# Fitting a nanobody to a Mesorhizobium DUF982 protein

A phenylalanine on one helix is the landmark of this site on the DUF982 domain-containing protein from Mesorhizobium. It lines a largely nonpolar pocket where the nanobody's CDR3 sits, while CDR1, CDR2 and the framework meet a stretch near the target's N-terminus.

Target sequence: MILSDFEFLAPENLALCQRVFDQVCADADIDRASIEAEQIAAAVLNVFQLLPGATETELLASIRDRRDASHKRTG

Starting nanobody: EVQLVESGGGLVQPGRSLTLSCAASGFTSRIDIMGWYRQAPGKQRELVAAINNGGTHYADSVKGRFTISRDNAKNSIYLQMNSLRPEDTALYYCAAIRLGTVMAYWGQGTQVTVSS

Every structure and outcome here comes from computation, not from an assay. Numbering is sequential along each chain and follows no antibody scheme.

At the start, binder Val102 occupies the pocket, among target Phe8, Cys17, Gln18, Ala41 and the landmark Phe21. Binder Ile33, Tyr37 and Ile97 gather around target Leu9, and binder Ala50 and His57 rest against target Phe6. Each mutant is built on, and compared with, the best design so far, which I call the reference.

## CDR3 and the helical pocket

The first mutant changes Ile33 to Leu in CDR1 and Gly100 to Glu in CDR3, and the predicted verdict is an impaired binder. In the reference, Ile33 lies against target Leu9, and Gly100 skims target Ala37, Glu38 and Ala41. A glutamate there could be repelled by Glu38, but the mutant has no reliable modelled placement to check this against.

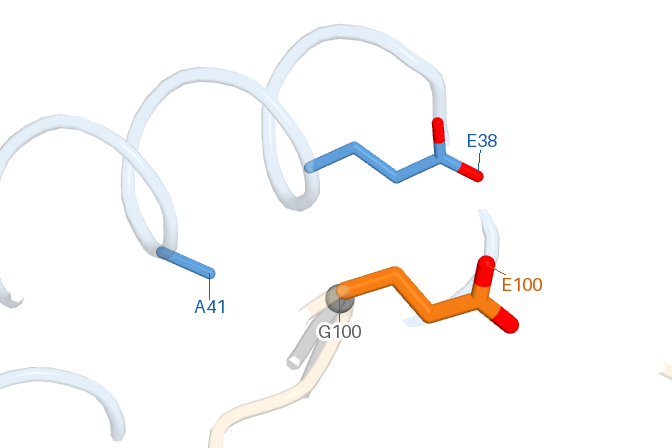
Gly100 to Glu is shown near target Glu38 and Ala41, with the old side chain in gray, the new one in orange and target residues in blue. Throughout, dashed lines are the polar contacts of just the one model drawn; some don't hold up in repeat predictions, and the text doesn't count them.

Swapping Gly100 to Ile and Val102 to Tyr is expected to leave a weaker binder. Again the bound arrangement is uncertain. Val102 is already enclosed by the pocket and Gly100 lies close to a helix, so a phenol ring and a branched side chain may demand more room than exists.

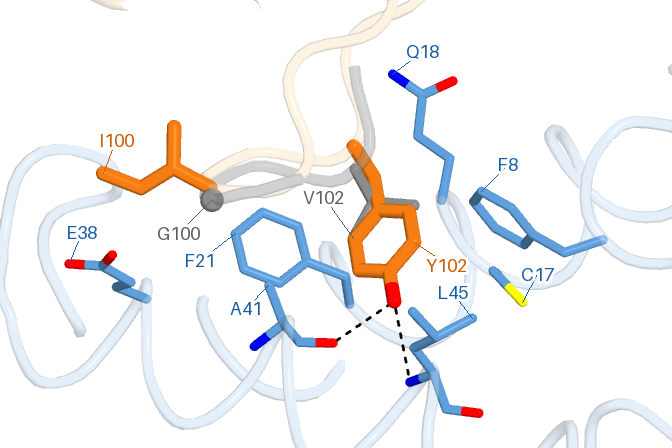
Val102 to Tyr and Gly100 to Ile appear with target Phe8, Cys17, Gln18, Phe21, Glu38, Ala41 and Leu45.

If I had to sum up the prediction for Ile33 to Leu with Val102 to Thr, it would be much worse. No dependable complex emerges. Threonine has nearly valine's shape but trades a methyl for a hydroxyl, which is probably costly to bury beside target Phe8 and Phe21. The CDR1 mutation may share the blame.

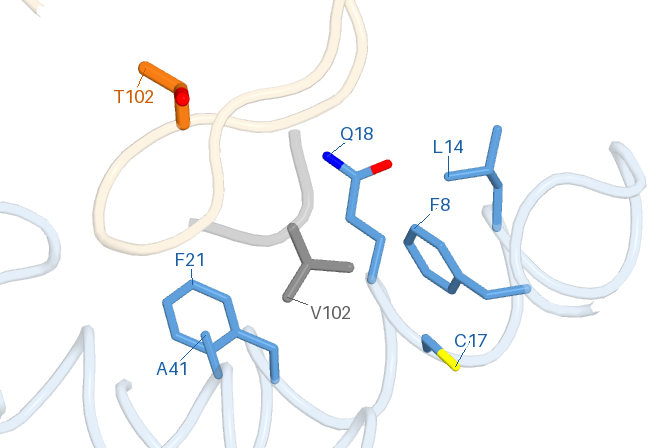
Val102 to Thr is overlaid on the earlier design's pose, among target Phe8, Leu14, Cys17, Gln18, Phe21 and Ala41.

With Thr56 to Arg in CDR2 and Thr101 to Trp in CDR3, the computed hold on the target is about the same. Binder position 56 merely goes from grazing target Phe6 to grazing Leu3. Trp101 gives up threonine's contact with target Phe21, but lies against target Arg32 and hydrogen bonds to its backbone. That may be an even trade, and the starting design remains the reference.

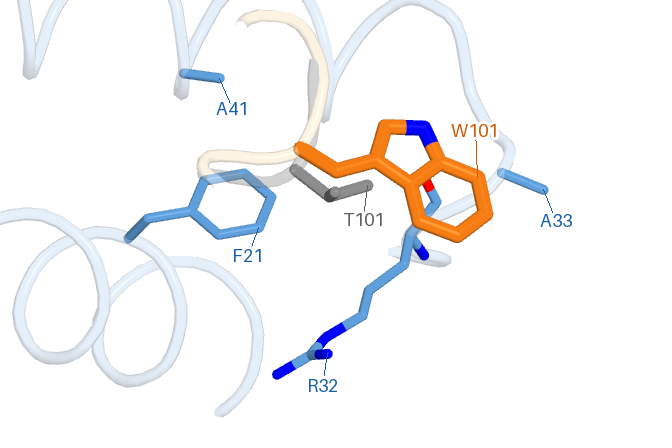
Thr101 to Trp is drawn with target Phe21, Arg32, Ala33 and Ala41.

Thr101 to Ser with Val102 to Ile seems to help predicted binding a great deal. Ser101 only brushes target Phe21, where threonine was in firm contact. Ile102 leaves target Phe8, keeps the rest of the pocket and reaches Val44 and Leu45, while its backbone hydrogen bonds to Gln18. The extra carbon plausibly fills spare space, and the smaller neighbor may let the loop settle. Both mutations enter the reference.

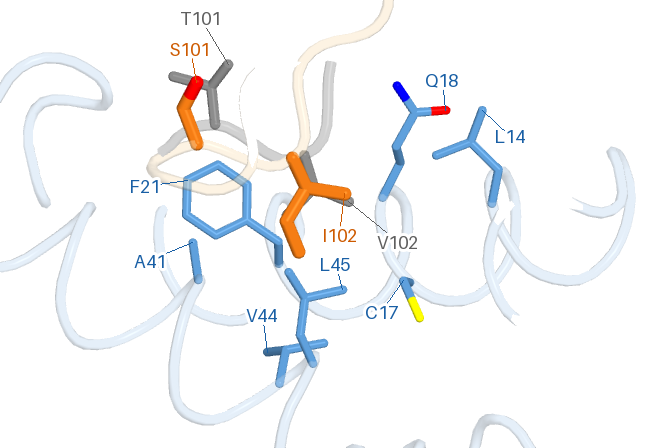
Val102 to Ile and Thr101 to Ser are shown among target Leu14, Cys17, Gln18, Phe21, Ala41, Val44 and Leu45.

## The target's N-terminal loop and the pocket rim

For Asn52 to Leu in CDR2 with Ser101 to Val, the computed verdict is an impaired binder. Asn52 rests on target Phe6, whereas leucine finds no lasting partner. Val101 presses against target Phe21, and the backbone hydrogen bond from binder Ile102 to target Gln18 disappears. Either loss could explain the result.

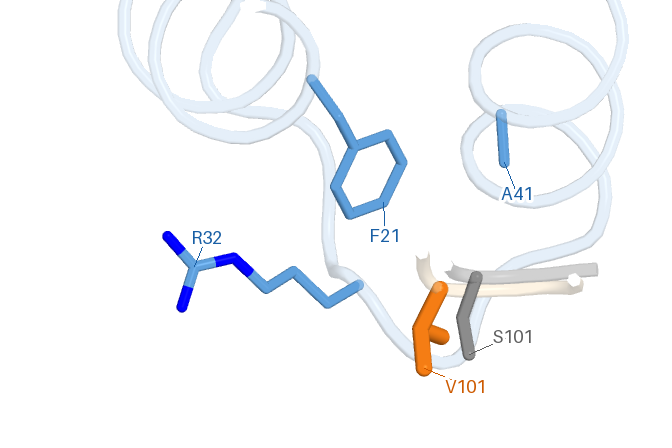
Ser101 to Val appears beside target Phe21, Arg32 and Ala41.

Changing Ile33 to Leu and Ile51 to His is predicted to weaken the binder. Leu33 keeps target Leu9 but exchanges Phe8 for Leu3 and Phe6. Position 51 in CDR2 has no consistent contact with the target before or after, so any cost of histidine may come from disturbing the nanobody's own packing.

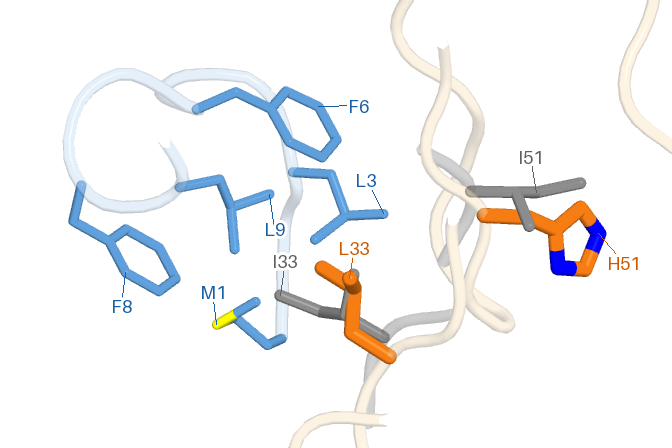
Ile33 to Leu and Ile51 to His are drawn with target Met1, Leu3, Phe6, Phe8 and Leu9.

In a word, the prediction for His57 to Tyr with Gly100 to Ser is better. Tyr57 stays on target Phe6, offering it a larger aromatic face. Ser100 sits against target Glu38, which glycine only skims. Either could add useful contact without much bulk, and the pair is carried forward as the reference.

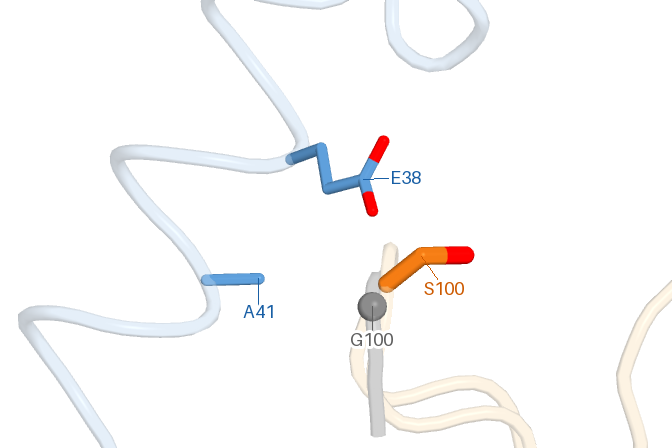
Gly100 to Ser is shown next to target Glu38 and Ala41.

Mutating Thr56 to Val and Ser101 to Val loosens the modelled hold. Binder position 56 still just grazes target Phe6. Val101 contacts target Phe21, as serine does in this reference, and adds a hydrogen bond from its backbone to target Arg32. Binder Ala104 also gains contact with target Leu14, so the contacts do not explain the decline.

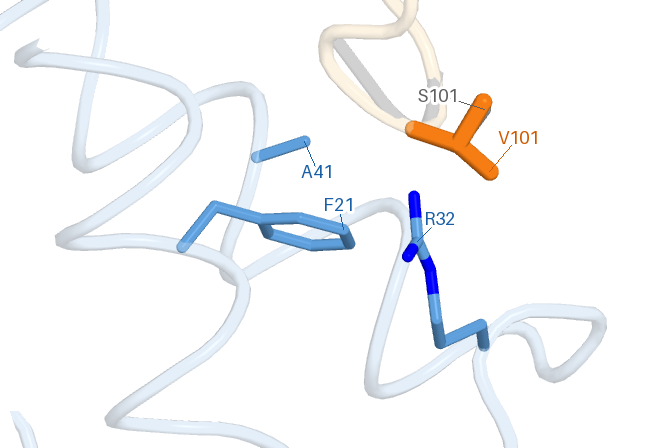
Ser101 to Val is drawn with target Phe21, Arg32 and Ala41.

Ile51 to Met with Ser101 to Thr seems to hurt predicted binding. Met51, like isoleucine, is only marginally in touch with target Phe6. Thr101 has a lighter contact with target Phe21 than serine does, and framework Arg45 comes away from target Pro11. A branched residue at 101 may shift how the nanobody sits, though methionine could contribute too.

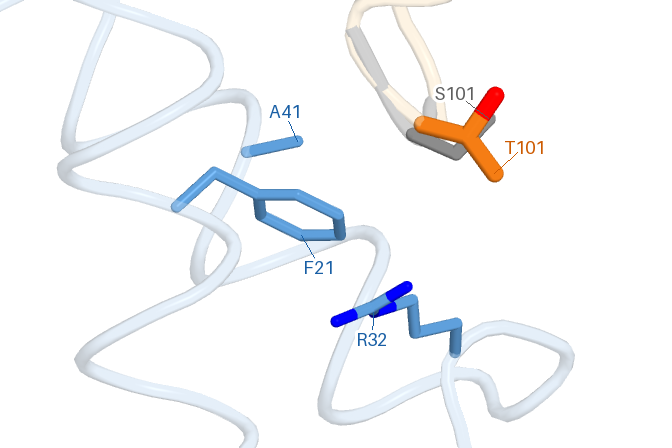
Ser101 to Thr appears near target Phe21, Arg32 and Ala41.

The predicted verdict on Tyr57 to Arg with Ile102 to Phe is an impaired binder. Arg57 keeps target Phe6, adds Leu3 and Ser4, and hydrogen bonds to the Leu3 backbone. Phe102 retains isoleucine's pocket contacts and adds target Phe8. Elsewhere, binder Ile33 and Leu47 gain contacts, but binder Asn52 moves from target Phe6 to Leu3, and binder Ile97 loses target Leu9. The rearrangement may reflect strain from the larger residues, though the contacts alone give no clear cause.

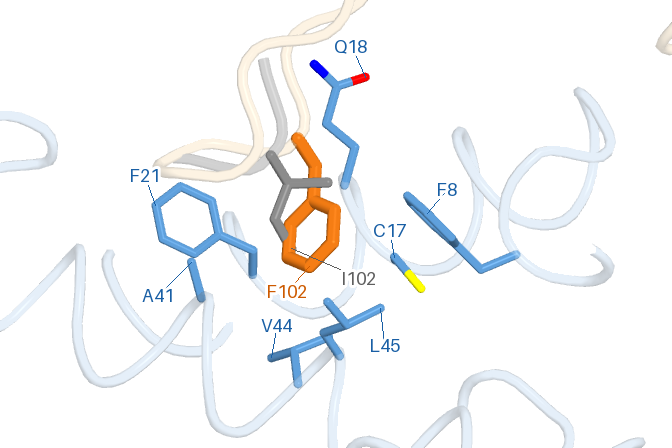
Ile102 to Phe is shown among target Phe8, Cys17, Gln18, Phe21, Ala41, Val44 and Leu45.

Swapping Ser101 to Val and Ala104 to Tyr is expected to leave a far weaker binder. Tyr104 lies against target Leu14 and Gln18, which alanine hardly reaches, and hydrogen bonds to Gln18. However, Val101 eases off target Phe21, and binder Ile33, Tyr37 and Ala50 lose their packing with target Phe8, Leu9 and Phe6, respectively. My inference is that the tyrosine wins its local contacts by levering the binder away from the N-terminal stretch.

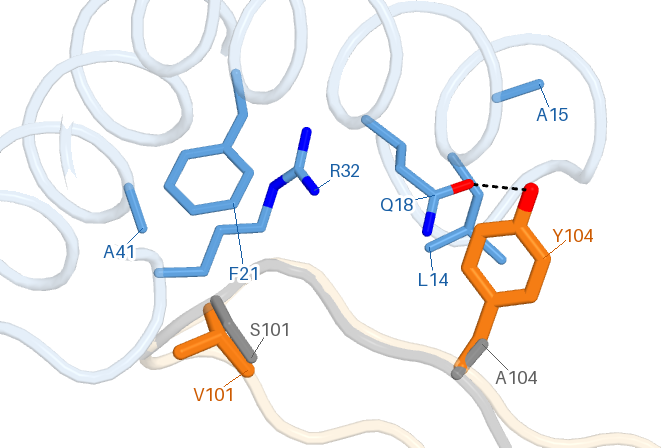
Ala104 to Tyr and Ser101 to Val are drawn with target Leu14, Ala15, Gln18, Phe21, Arg32 and Ala41.

## The edges of the site and the Phe6 patch

Summed up briefly, Leu99 to Lys with Met103 to Asp is predicted to be better. Lys99 trades leucine's contact with target Phe8 for packing against Leu45 and a salt bridge to Asp5. Asp103 forms a salt bridge with target Arg32, whereas methionine only brushes Gln18. Both CDR3 positions now face oppositely charged loop residues, which probably explains the gain, and this mutant becomes the reference.

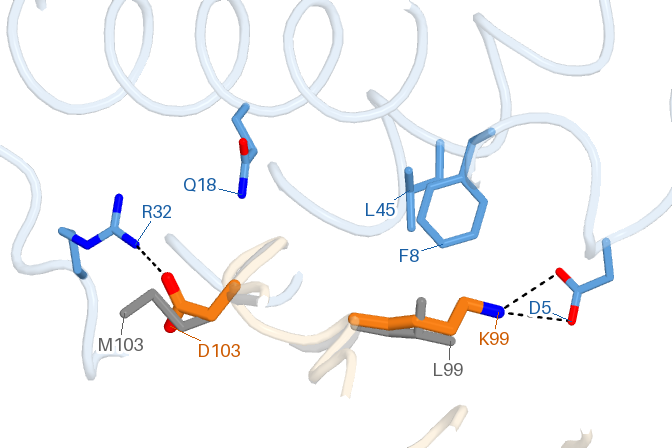
Leu99 to Lys and Met103 to Asp appear with target Asp5, Phe8, Gln18, Arg32 and Leu45.

With Ile33 to Leu and Ala50 to Trp, the computed hold is much looser. Leu33 keeps target Leu9 but loses Phe8. Trp50 spreads across target Asp5, Phe6 and Leu9, where alanine meets just Phe6, and the indole may crowd a patch that already fits. Every mutant containing Leu33 fares worse, but none tests it alone.

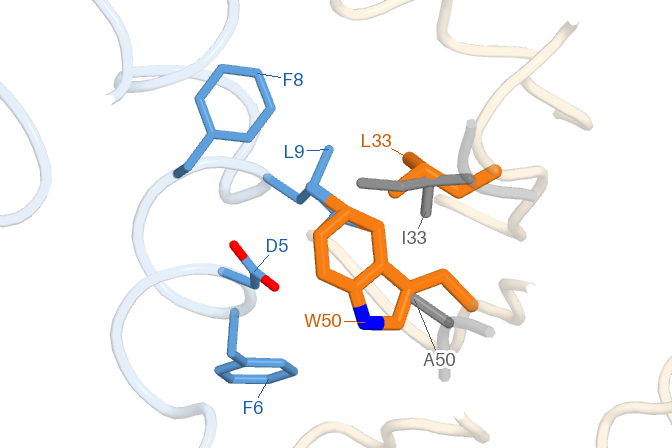
Ile33 to Leu and Ala50 to Trp are shown against target Asp5, Phe6, Phe8 and Leu9.

## Along the CDR3 loop

Reverting Lys99 to Leu and Ser100 to Gly seems to hurt modelled binding. Leu99 contacts target Phe8 and Leu45 but cannot pair with Asp5. Gly100 has little contact with target Glu38, and binder Ile97 slips off target Phe8. The extra nonpolar contact from leucine apparently does not cover these losses.

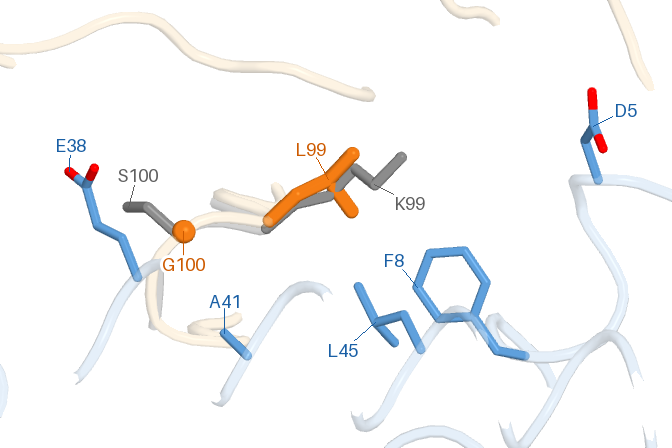
Lys99 to Leu and Ser100 to Gly are drawn with target Asp5, Phe8, Glu38, Ala41 and Leu45.

For Ile102 to Val with Asp103 to Lys, the predicted verdict is a severely impaired binder. Valine keeps the backbone hydrogen bond to target Gln18, so that bond does not require isoleucine, but it falls short of target Val44. Lys103 loses the salt bridge and only grazes Gln18. A less filled pocket and a like charge near target Arg32 may both matter.

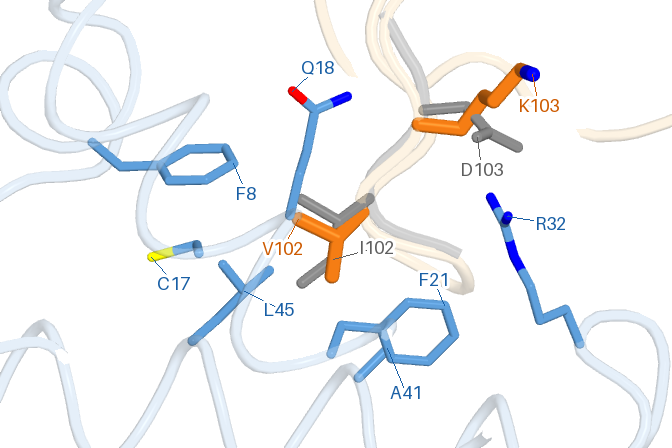
Ile102 to Val and Asp103 to Lys appear among target Phe8, Cys17, Gln18, Phe21, Arg32, Ala41 and Leu45.

Changing Ser100 to Gly and Ile102 to Leu is expected to give a much weaker binder. Glycine again gives up close contact with target Glu38, while leucine meets the same pocket residues as isoleucine and keeps the hydrogen bond. Leucine's different branching may fit less snugly, but the contacts do not account for so large a drop.

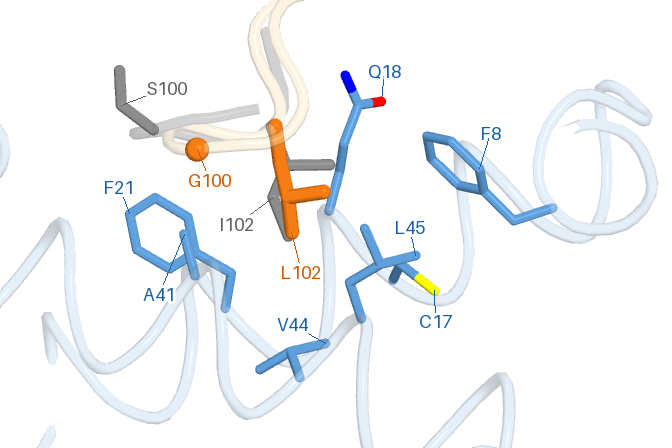
Ile102 to Leu and Ser100 to Gly are shown with target Phe8, Cys17, Gln18, Phe21, Ala41, Val44 and Leu45.

My short summary of the prediction for Lys99 to Ile with Ser100 to Gly is far worse. Ile99 keeps target Leu45 but forfeits the Asp5 salt bridge, and Gly100 only skims target Glu38. The earlier mutant with Leu99 and the same glycine suffers less, perhaps because leucine reaches target Phe8 and isoleucine does not.

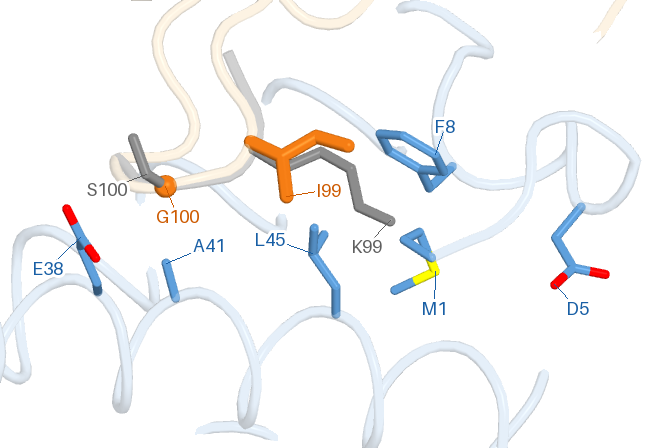
Lys99 to Ile and Ser100 to Gly are drawn near target Met1, Asp5, Phe8, Glu38, Ala41 and Leu45.

Mutating Ile51 to Leu and Asp103 to Pro greatly loosens the predicted hold. The mutant cannot be placed reliably, so the explanation rests on chemistry. Proline cannot replace aspartate's salt bridge to target Arg32, and its ring may distort the backbone beside binder Ile102. Binder Ile51 scarcely meets target Phe6, so any effect of leucine there is probably indirect.

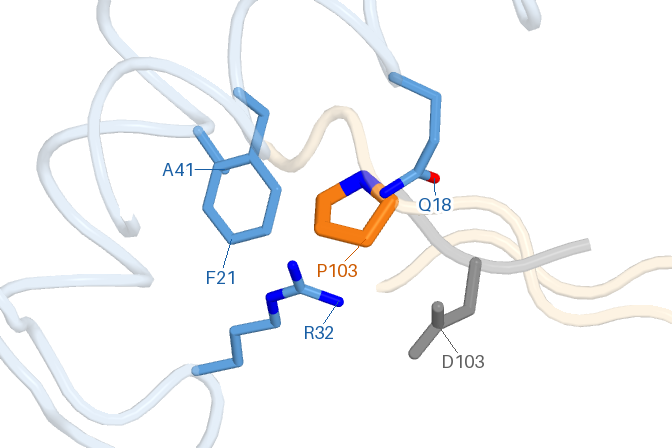
Asp103 to Pro appears with target Gln18, Phe21, Arg32 and Ala41.

## The whole interface

The best design overall carries His57 to Tyr, Leu99 to Lys, Gly100 to Ser, Thr101 to Ser, Val102 to Ile and Met103 to Asp. It is predicted to bind far better than the start, and its interface is modelled with confidence.

Final nanobody: EVQLVESGGGLVQPGRSLTLSCAASGFTSRIDIMGWYRQAPGKQRELVAAINNGGTYYADSVKGRFTISRDNAKNSIYLQMNSLRPEDTALYYCAAIRKSSIDAYWGQGTQVTVSS

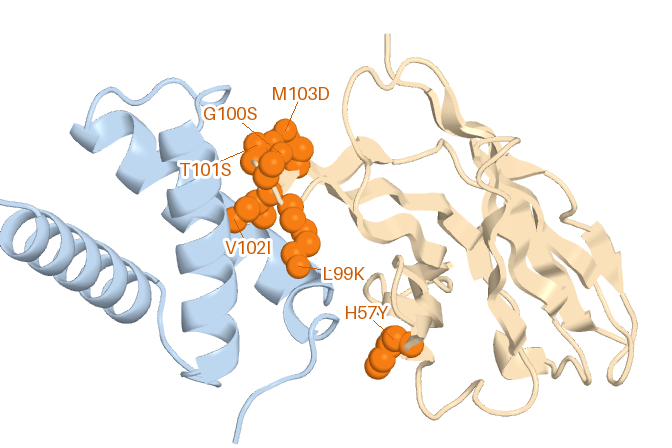
The final complex shows the target in pale blue and the binder in pale orange, with side chains that differ from the start as orange spheres.

Because the mutations come in pairs, preferences at single positions are inferences. The predictions favor isoleucine at binder position 102, filling the pocket from target Phe21 across to Val44 and Leu45. Beside it they favor small serines at 100 and 101, flanked by complementary charges: Lys99 for target Asp5 and Asp103 for target Arg32. On the N-terminal side, they favor keeping binder Ile33, Tyr37, Leu47 and Ile97 around target Leu9, and binder Arg45 on target Pro11. Target Phe6 is best served by a small Ala50, a polar Asn52 and an aromatic Tyr57.

The predictions argue against polar, aromatic or differently branched residues at binder position 102, valine or threonine at 101, bulky rings at 50 and 104, replacing Ile33 or Ile51, and giving up either salt bridge. Larger side chains often touch more of this target while lowering predicted binding, so the favored design is one that fills the helical pocket while keeping its fit to target Phe6, Phe8 and Leu9.